# Editing a minibinder against a Frigoribacterium pyridoxamine 5'-phosphate oxidase

The target is a pyridoxamine 5'-phosphate oxidase, or possibly one domain of it, from an unclassified Frigoribacterium. The site is mostly β-strand surface, with adjoining loops and a few helical residues.

Target sequence: MTRDDCWRQLRRGHFGRLAMGRGPSIEIFPINYTADGQTIFLRTSVGTKTALVGASPWVGFEIDGVDDGWTWSVVVKGPLRRLVTSADLEVASELDLRSAAPGTKDQLMSIDAVSVTGRRFRSLL

Starting minibinder, 63 residues: MSEDEFESVLPRLWQAVQDGKFESEEELKKAFDKQIKEAPDFKDRFKRFYRIYLEEYRELKAQ

Structure prediction before any mutation:
Amino acid sequence: MTRDDCWRQLRRGHFGRLAMGRGPSIEIFPINYTADGQTIFLRTSVGTKTALVGASPWVGFEIDGVDDGWTWSVVVKGPLRRLVTSADLEVASELDLRSAAPGTKDQLMSIDAVSVTGRRFRSLL
Amino acid sequence: MSEDEFESVLPRLWQAVQDGKFESEEELKKAFDKQIKEAPDFKDRFKRFYRIYLEEYRELKAQ
């Protein structure tokens, strides 16, 4: 898969898996997202806040699907950071990552894509 | 520099920022300038990530 193919799939999707290390352990979180061609934007309400206390970790983010008998996957790697500035919040608002309900304590985050790798193979099933 | 080398350098530099290995913003800039000098084809990408790394460095220092 080309880089353009990868970002096409990332922009189409809205659900993926965030992977991060925590000492000797690896945590994987299902998470809603949106993408803008260089950055993955995330909203989380559980677990991820604890993983980010005091650090901005290097993470992986994965999506996959099946199109016309082909299985594909895209993996993004880069730093995970909290979105806290007014400019960041404006971008997140335009991407419809805002909390839908009053009192929701979701955290907005981003992954700056350093690595984007796509794989594709014929689905036999 | 290959794409694989680029993708291995940036996480190492990120960890160095998290570990407080840079004593000043000038040290961080020198580390990125070294990479740009060694890999001019990746200059624009290193400059983009330098701004992100600098922001993180400043946030850690403000803690």
């Amino acid at each position: 898969m080309t880089r353009d193919d990868c970002w096409r799939q990332l922009r189409r999707g809205h659900f993926g898996r965030l992977a991060m290390g925590r000492g000797p352990s690896i945590e994987i979180f299902p998470i809603n997202y949106t993408a803008d061609g260089q950055t993955i934007f995330l909203r989380t309400s559980v677990g991820t806040k604890t993983a980010l206390v005091g650090a901005s970790p290097w993470v992986g983010f994965e999506i996959d699907g099946v199109d016309d008998g082909w299985t594909w996957s895209v993996v993004v790697k880069g730093p995970l950071r909290r979105l806290v500035t007014s400019a960041d919040l404006e971008v997140a608002s335009e991407l419809d990552l805002r909390s839908a309900a009053p009192g929701t304590k979701d955290q907005l985050m981003s992954i700056d894509a350093v690595s984007v790798t796509g794989r594709r193979f014929r689905s036999l099933l | 520099m290959s794409e694989d080398e680029f993708e291995s350098v940036l996480p190492r530099l990120w960890q160095a920022v998290q570990d407080g290995k840079f004593e000043s913003e000038e040290e961080l800039k020198k580390a990125f300038d070294k990479q740009i000098k060694e890999a001019p084809d990746f200059k624009d990408r290193f400059k983009r990530f330098y701004r992100i790394y600098l922001e993180e460095y400043r946030e850690l220092k403000a803690q």

All structures and binding changes here come from computation, and none has been checked by experiment.

The binder uses helices 1 and 3. From helix 1, W14 lies against target S56, W58, P79 and R81, L10 meets target V114, and E7 hydrogen-bonds to target S115. Helix 3 sets F49 against target V114 and reaches toward target Q38, S56, R81 and D112. Each step edits the best design so far, called the parent, and is compared with it.

## Step 1: P11→I + I52→Q

P11→I + I52→Q is computed to be unfavorable. Binder I11 rests on target W58 as the proline did, while Q52 stays against target D112 and trades packing on target R81 for a hydrogen bond. Contacts also appear elsewhere, so the interface offers no clear explanation, and neither edit can be blamed alone.

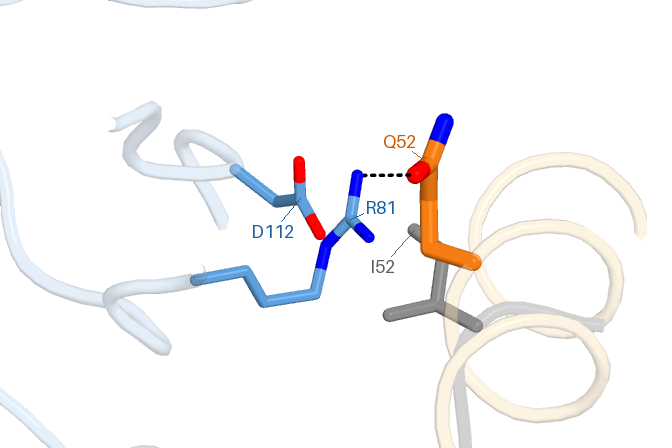
I52→Q beside target R81 and D112, with the old side chain gray, the new one orange and target residues blue. In every panel, a dashed line is a polar contact in that particular model; the text follows the consensus of the predictions, so the two can differ.

## Step 2: R48→N

R48→N brings a large predicted loss. In the parent, this helix 3 arginine lies against target Q38 and hydrogen-bonds to it. Asparagine may be too short to cover that part of the site, but the variant cannot be placed reliably enough to tell.

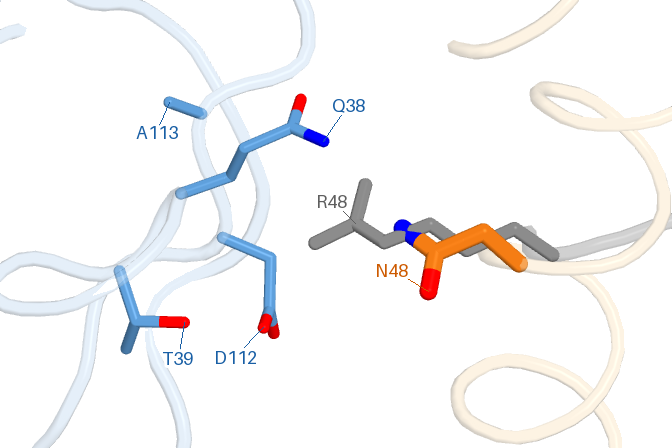
R48→N with target Q38, T39, D112 and A113.

## Step 3: F6→G

F6→G is predicted to diminish binding sharply, leaving no dependable bound model. Binder F6 only grazes target V114, so lost contact seems an insufficient cause. Glycine may loosen helix 1 and remove packing that supports the binder itself.

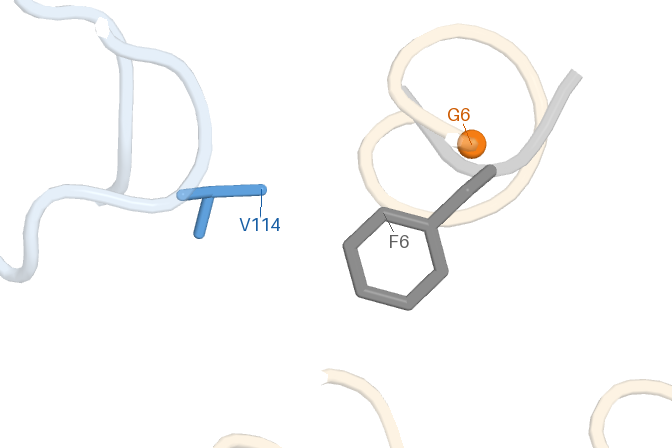
F6→G next to target V114.

## Step 4: E7→H

With E7→H, the modelled interaction gets much weaker. The parent's glutamate, on helix 1, sits against target S115 and hydrogen-bonds to it. The variant's placement is uncertain, but a stiff, mostly neutral ring is plausibly a poor substitute for a flexible carboxylate.

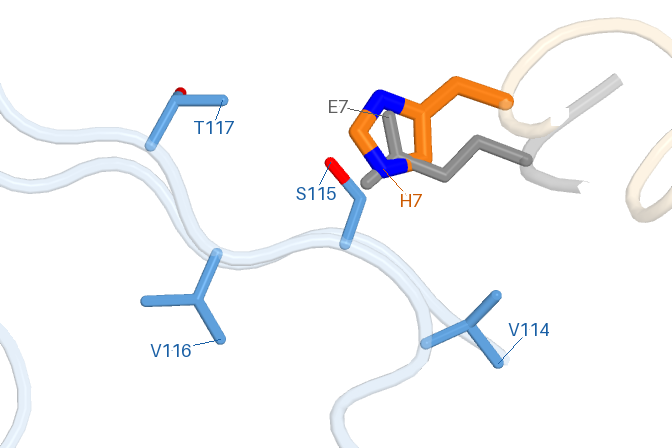
E7→H alongside target V114, S115, V116 and T117.

## Step 5: F6→W

F6→W is expected to hurt badly, and no convincing complex emerges. The phenylalanine's light touch on target V114 explains little. Taken with the glycine result, this suggests that binder position 6 needs a particular size, with indole too bulky.

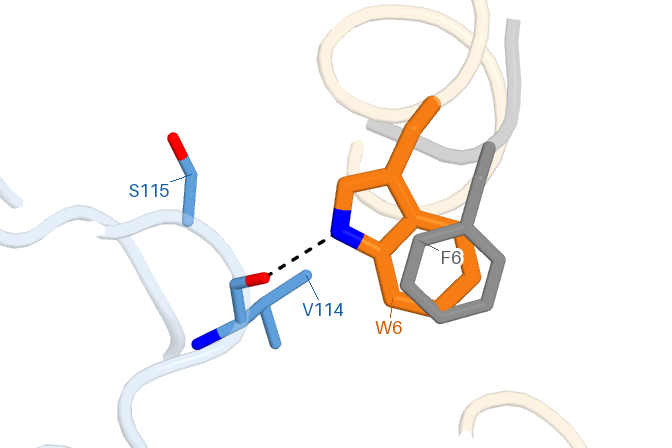
F6→W near target V114 and S115.

## Step 6: I52→Q + Y53→F

I52→Q + Y53→F is computed to be strongly unfavorable, with no trustworthy binding geometry. In the parent, I52 leans on target R81 and D112, while Y53 just brushes target W58. Both pairs containing Q52 have lost ground, which casts suspicion on it, though the missing tyrosine hydroxyl could also matter.

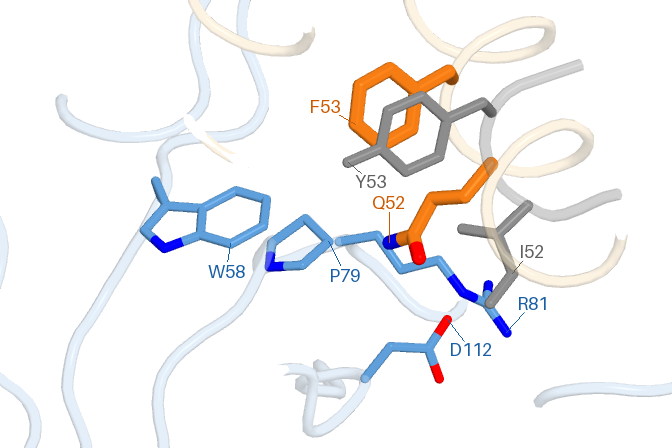
I52→Q + Y53→F with target W58, P79, R81 and D112.

## Step 7: W14→F + E56→Y

W14→F + E56→Y gives a predicted loss. Binder F14 still meets target W58 and P79, but leaves R81 and lacks the indole NH that bonded to the target S56 backbone. Binder Y56 rests on target P57, giving up the glutamate's bond to S56. New salt bridges elsewhere apparently do not compensate, and the two edits' effects cannot be separated.

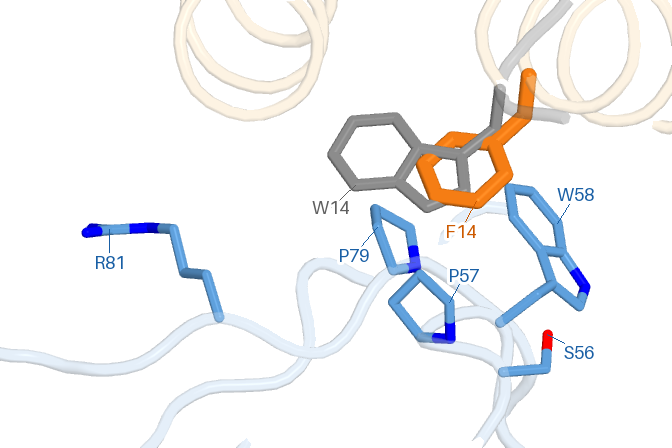
W14→F among target S56, P57, W58, P79 and R81.

## Step 8: I52→V + E55→R

I52→V + E55→R is predicted to diminish binding. The binder's smaller V52 retains target D112 but no longer reaches target R81. Binder R55 pairs with target D88, yet puts a positive charge beside R81, where glutamate made a salt bridge. Either change could be responsible.

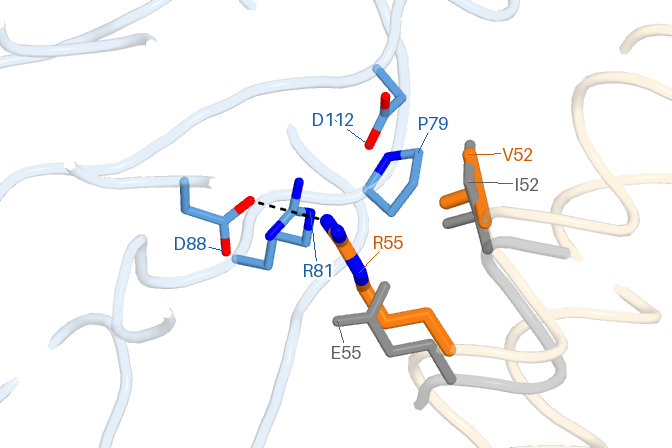
I52→V + E55→R with target P79, R81, D88 and D112.

## Step 9: E56→R

E56→R is predicted to boost binding and is carried forward. The helix 3 glutamate hydrogen-bonded to target S56; arginine lies along that serine and bonds to the backbone of target A55, which binder Q18 now engages too. A long hydrogen-bond donor likely suits the exposed carbonyls where this target helix ends.

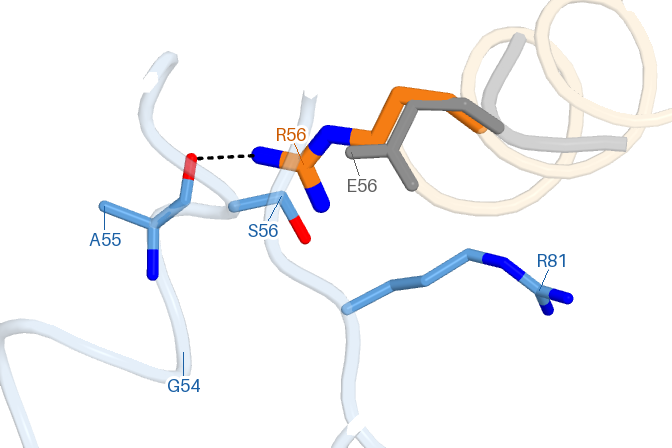
E56→R beside target G54, A55, S56 and R81.

## Step 10: E7→W

A large predicted loss follows E7→W. The parent's E7 sits against target S115, whereas the variant finds no well-defined position. Histidine and tryptophan both fare poorly here, suggesting that this strand surface prefers a slender acidic side chain to a ring.

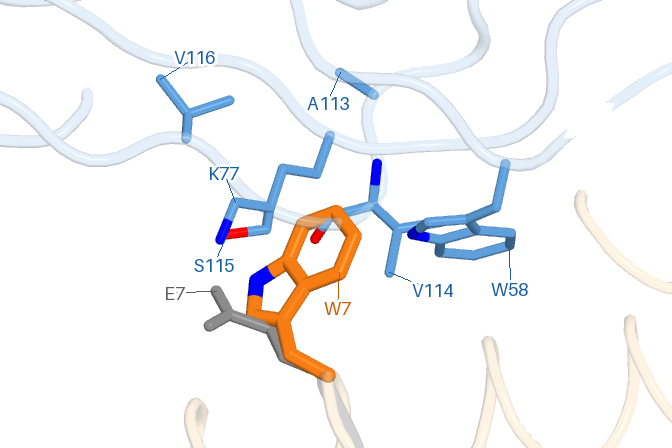
E7→W, overlaid on the parent's pose, with target W58, K77 and A113 through V116.

## Step 11: R48→Y

R48→Y leaves predicted binding about the same. In this parent, R48 contacts target Q38, hydrogen-bonds to T39 and forms a salt bridge with D112; tyrosine merely skims the last two. Those polar bonds therefore look dispensable, and asparagine's problem may have been its small size or poor helix propensity. The parent stays.

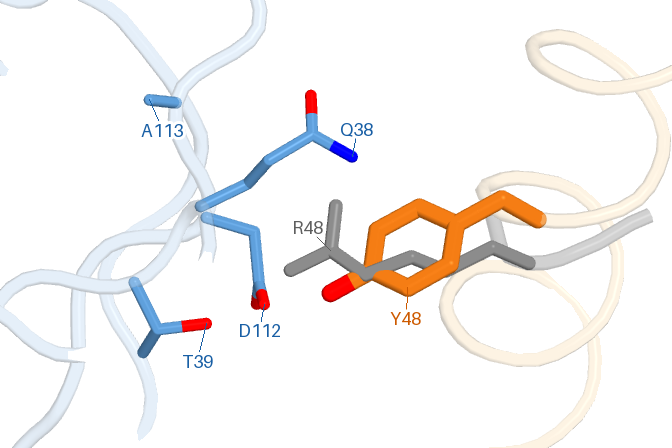
R48→Y with target Q38, T39, D112 and A113.

## Step 12: P11→E

The modelled interaction gets stronger with P11→E, which joins the parent. Both residues rest on target W58, but binder F6 now settles against target V114 and binder E7 forms a salt bridge with target K77. Removing proline may let helix 1 sit better. Those contacts also appeared in step 1, however, where isoleucine or the accompanying Q52 may have outweighed any benefit.

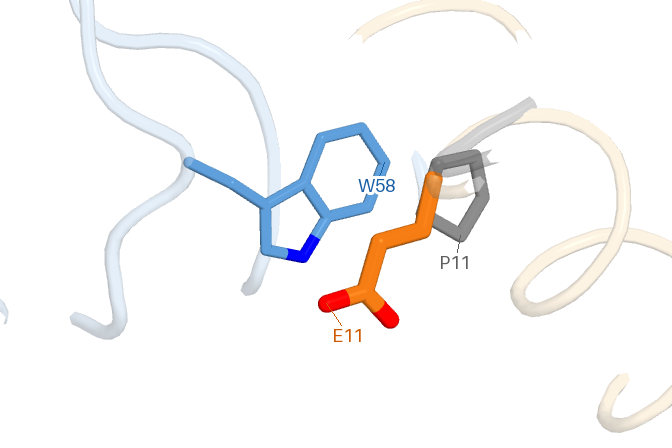
P11→E against target W58.

## Step 13: E11→S

E11→S is computed to be roughly neutral and is not kept. Serine maintains the contact with target W58, so the preceding predicted gain probably does not depend on glutamate's charge or length.

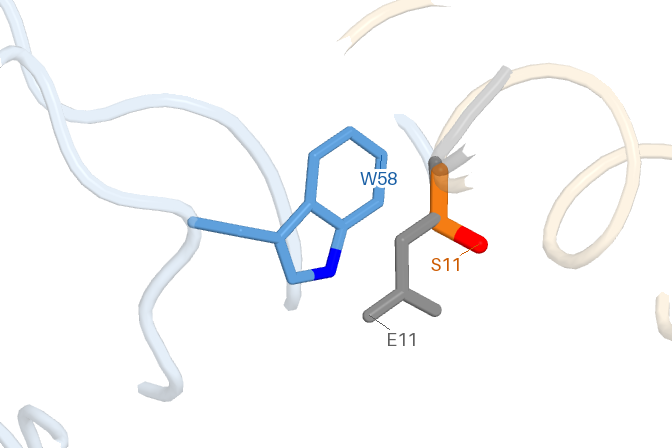
E11→S against target W58.

## Step 14: F6→L

F6→L is expected to hurt. Leucine is hydrophobic but does not sustain the phenylalanine's contact with target V114. The predicted penalty is milder than for glycine or tryptophan, consistent with leucine being a closer, though imperfect, fit.

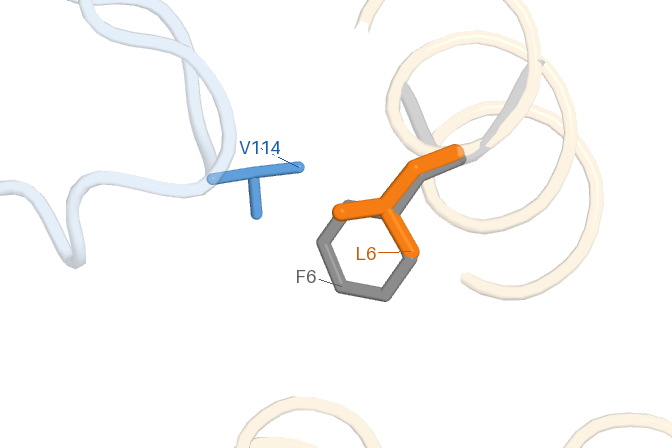
F6→L next to target V114.

## Step 15: E55→Q

E55→Q makes little predicted difference, and the parent stands. Binder E55 forms a salt bridge with target R81 but also lies near the negative target D88. Glutamine hardly reaches R81, so an attraction and a repulsion may vanish together.

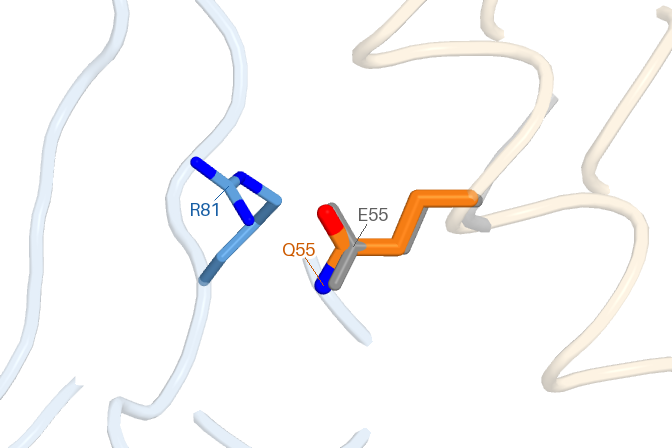
E55→Q near target R81.

## Step 16: W14→L + F49→S

W14→L + F49→S is computed to be highly unfavorable, and the binding mode becomes uncertain. The pair removes the binder's indole from the patch around target W58 and P79, and its phenyl ring from target D112, A113 and V114. At least one ring probably anchors the interface, but this step cannot say which.

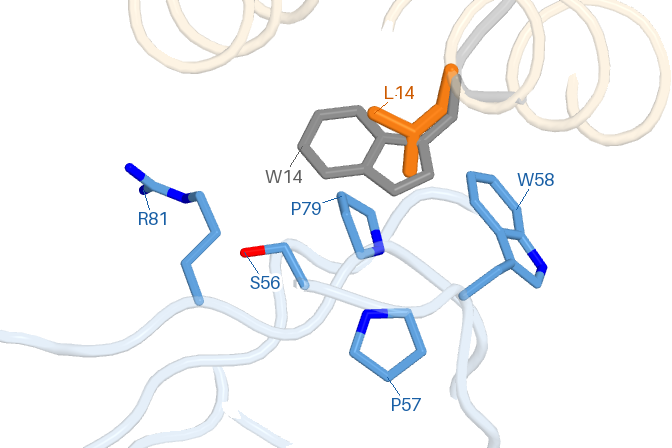
W14→L, overlaid on the parent's pose, with target S56, P57, W58, P79 and R81.

## Step 17: E55→D

The modelled interaction is essentially unchanged by E55→D, which is not retained. The shorter acid loses the salt bridge to target R81, and binder R48 loses a hydrogen bond to target Q38. As with glutamine, the bridge appears to be worth little overall.

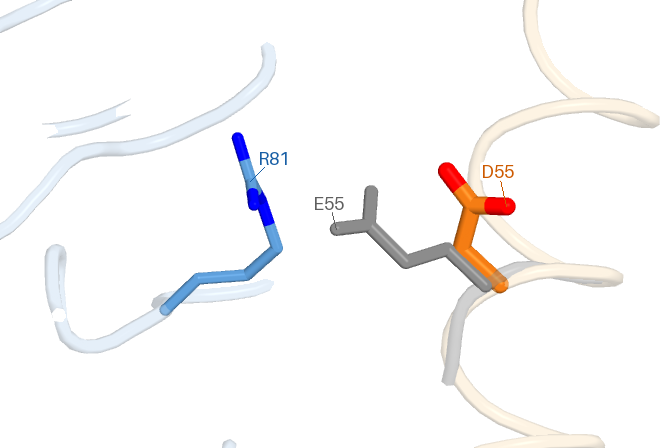
E55→D near target R81.

## Step 18: Q18→N + R48→Y

Q18→N + R48→Y is a predicted gain, and both edits enter the parent. On helix 1, N18 keeps glutamine's hydrogen bonds to the backbone of target A55 and S56. Binder Y48 gives up arginine's bonds to target Q38 and only brushes Q38 and T39. The contacts do not explain the improvement. A shorter amide may cost less to hold in place, and R48→Y was neutral in an earlier parent, but Q18→N is not tested alone.

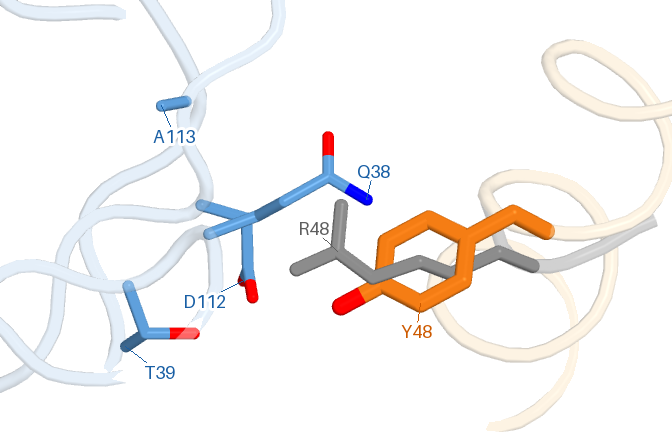
R48→Y beside target Q38, T39, D112 and A113.

## Step 19: Y48→L + E55→Y

With Y48→L + E55→Y, the modelled interaction gets weaker, so neither edit is kept. Binder L48 has only glancing contact with target Q38, and Y55 exchanges the salt bridge for faint contacts with target R81, T85 and D88. Losing that bridge was tolerated before, so the cause may be added bulk at 55 or the loss of the ring at 48.

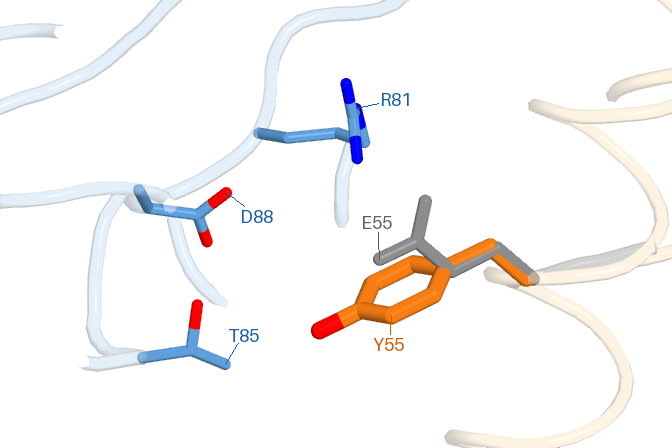
E55→Y with target R81, T85 and D88.

## The design with P11→E + Q18→N + R48→Y + E56→R

The best design comes from step 18. It is predicted to bind far better than the starting minibinder, and its interface is modelled with confidence.

Final sequence: MSEDEFESVLERLWQAVNDGKFESEEELKKAFDKQIKEAPDFKDRFKYFYRIYLERYRELKAQ

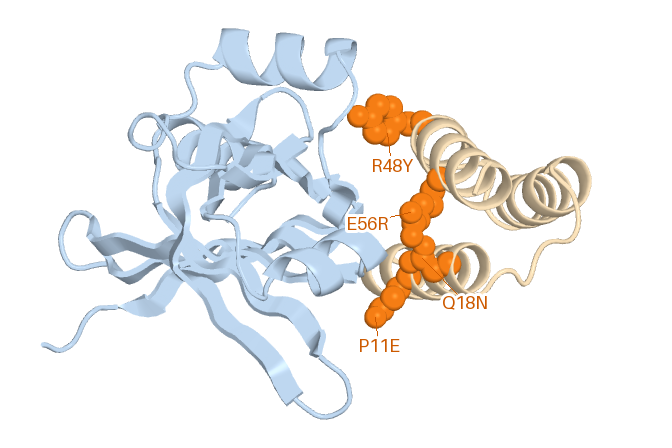
The whole final complex, with the target pale blue, the binder pale orange and side chains that differ from the start as orange spheres.

## What this target wants from a binder

The predictions favor a hydrophobic center on the target's strands. Binder W14 covers target W58, P79 and R81 while bonding to the S56 backbone, binder F6, L10 and F49 gather around target V114, and binder I52 rests on target D112. Phenylalanine is preferred at position 6 over glycine, leucine and tryptophan. Keeping W14, F49 and I52 also looks prudent, though that evidence comes from paired edits.

Around this center, the models favor binder glutamate at 7, facing target K77 and S115, and hydrogen-bond donors for the backbone around target A55: arginine at 56 and an amide at 18. At binder position 11, glutamate improves on proline, and serine does about as well. Position 48 accepts arginine or tyrosine, and position 55 accepts glutamate, aspartate or glutamine, so neither seems to need its salt bridge.

The predictions argue against rings at binder position 7 and asparagine at 48 and, more tentatively, against glutamine or valine at 52 and arginine or tyrosine at 55.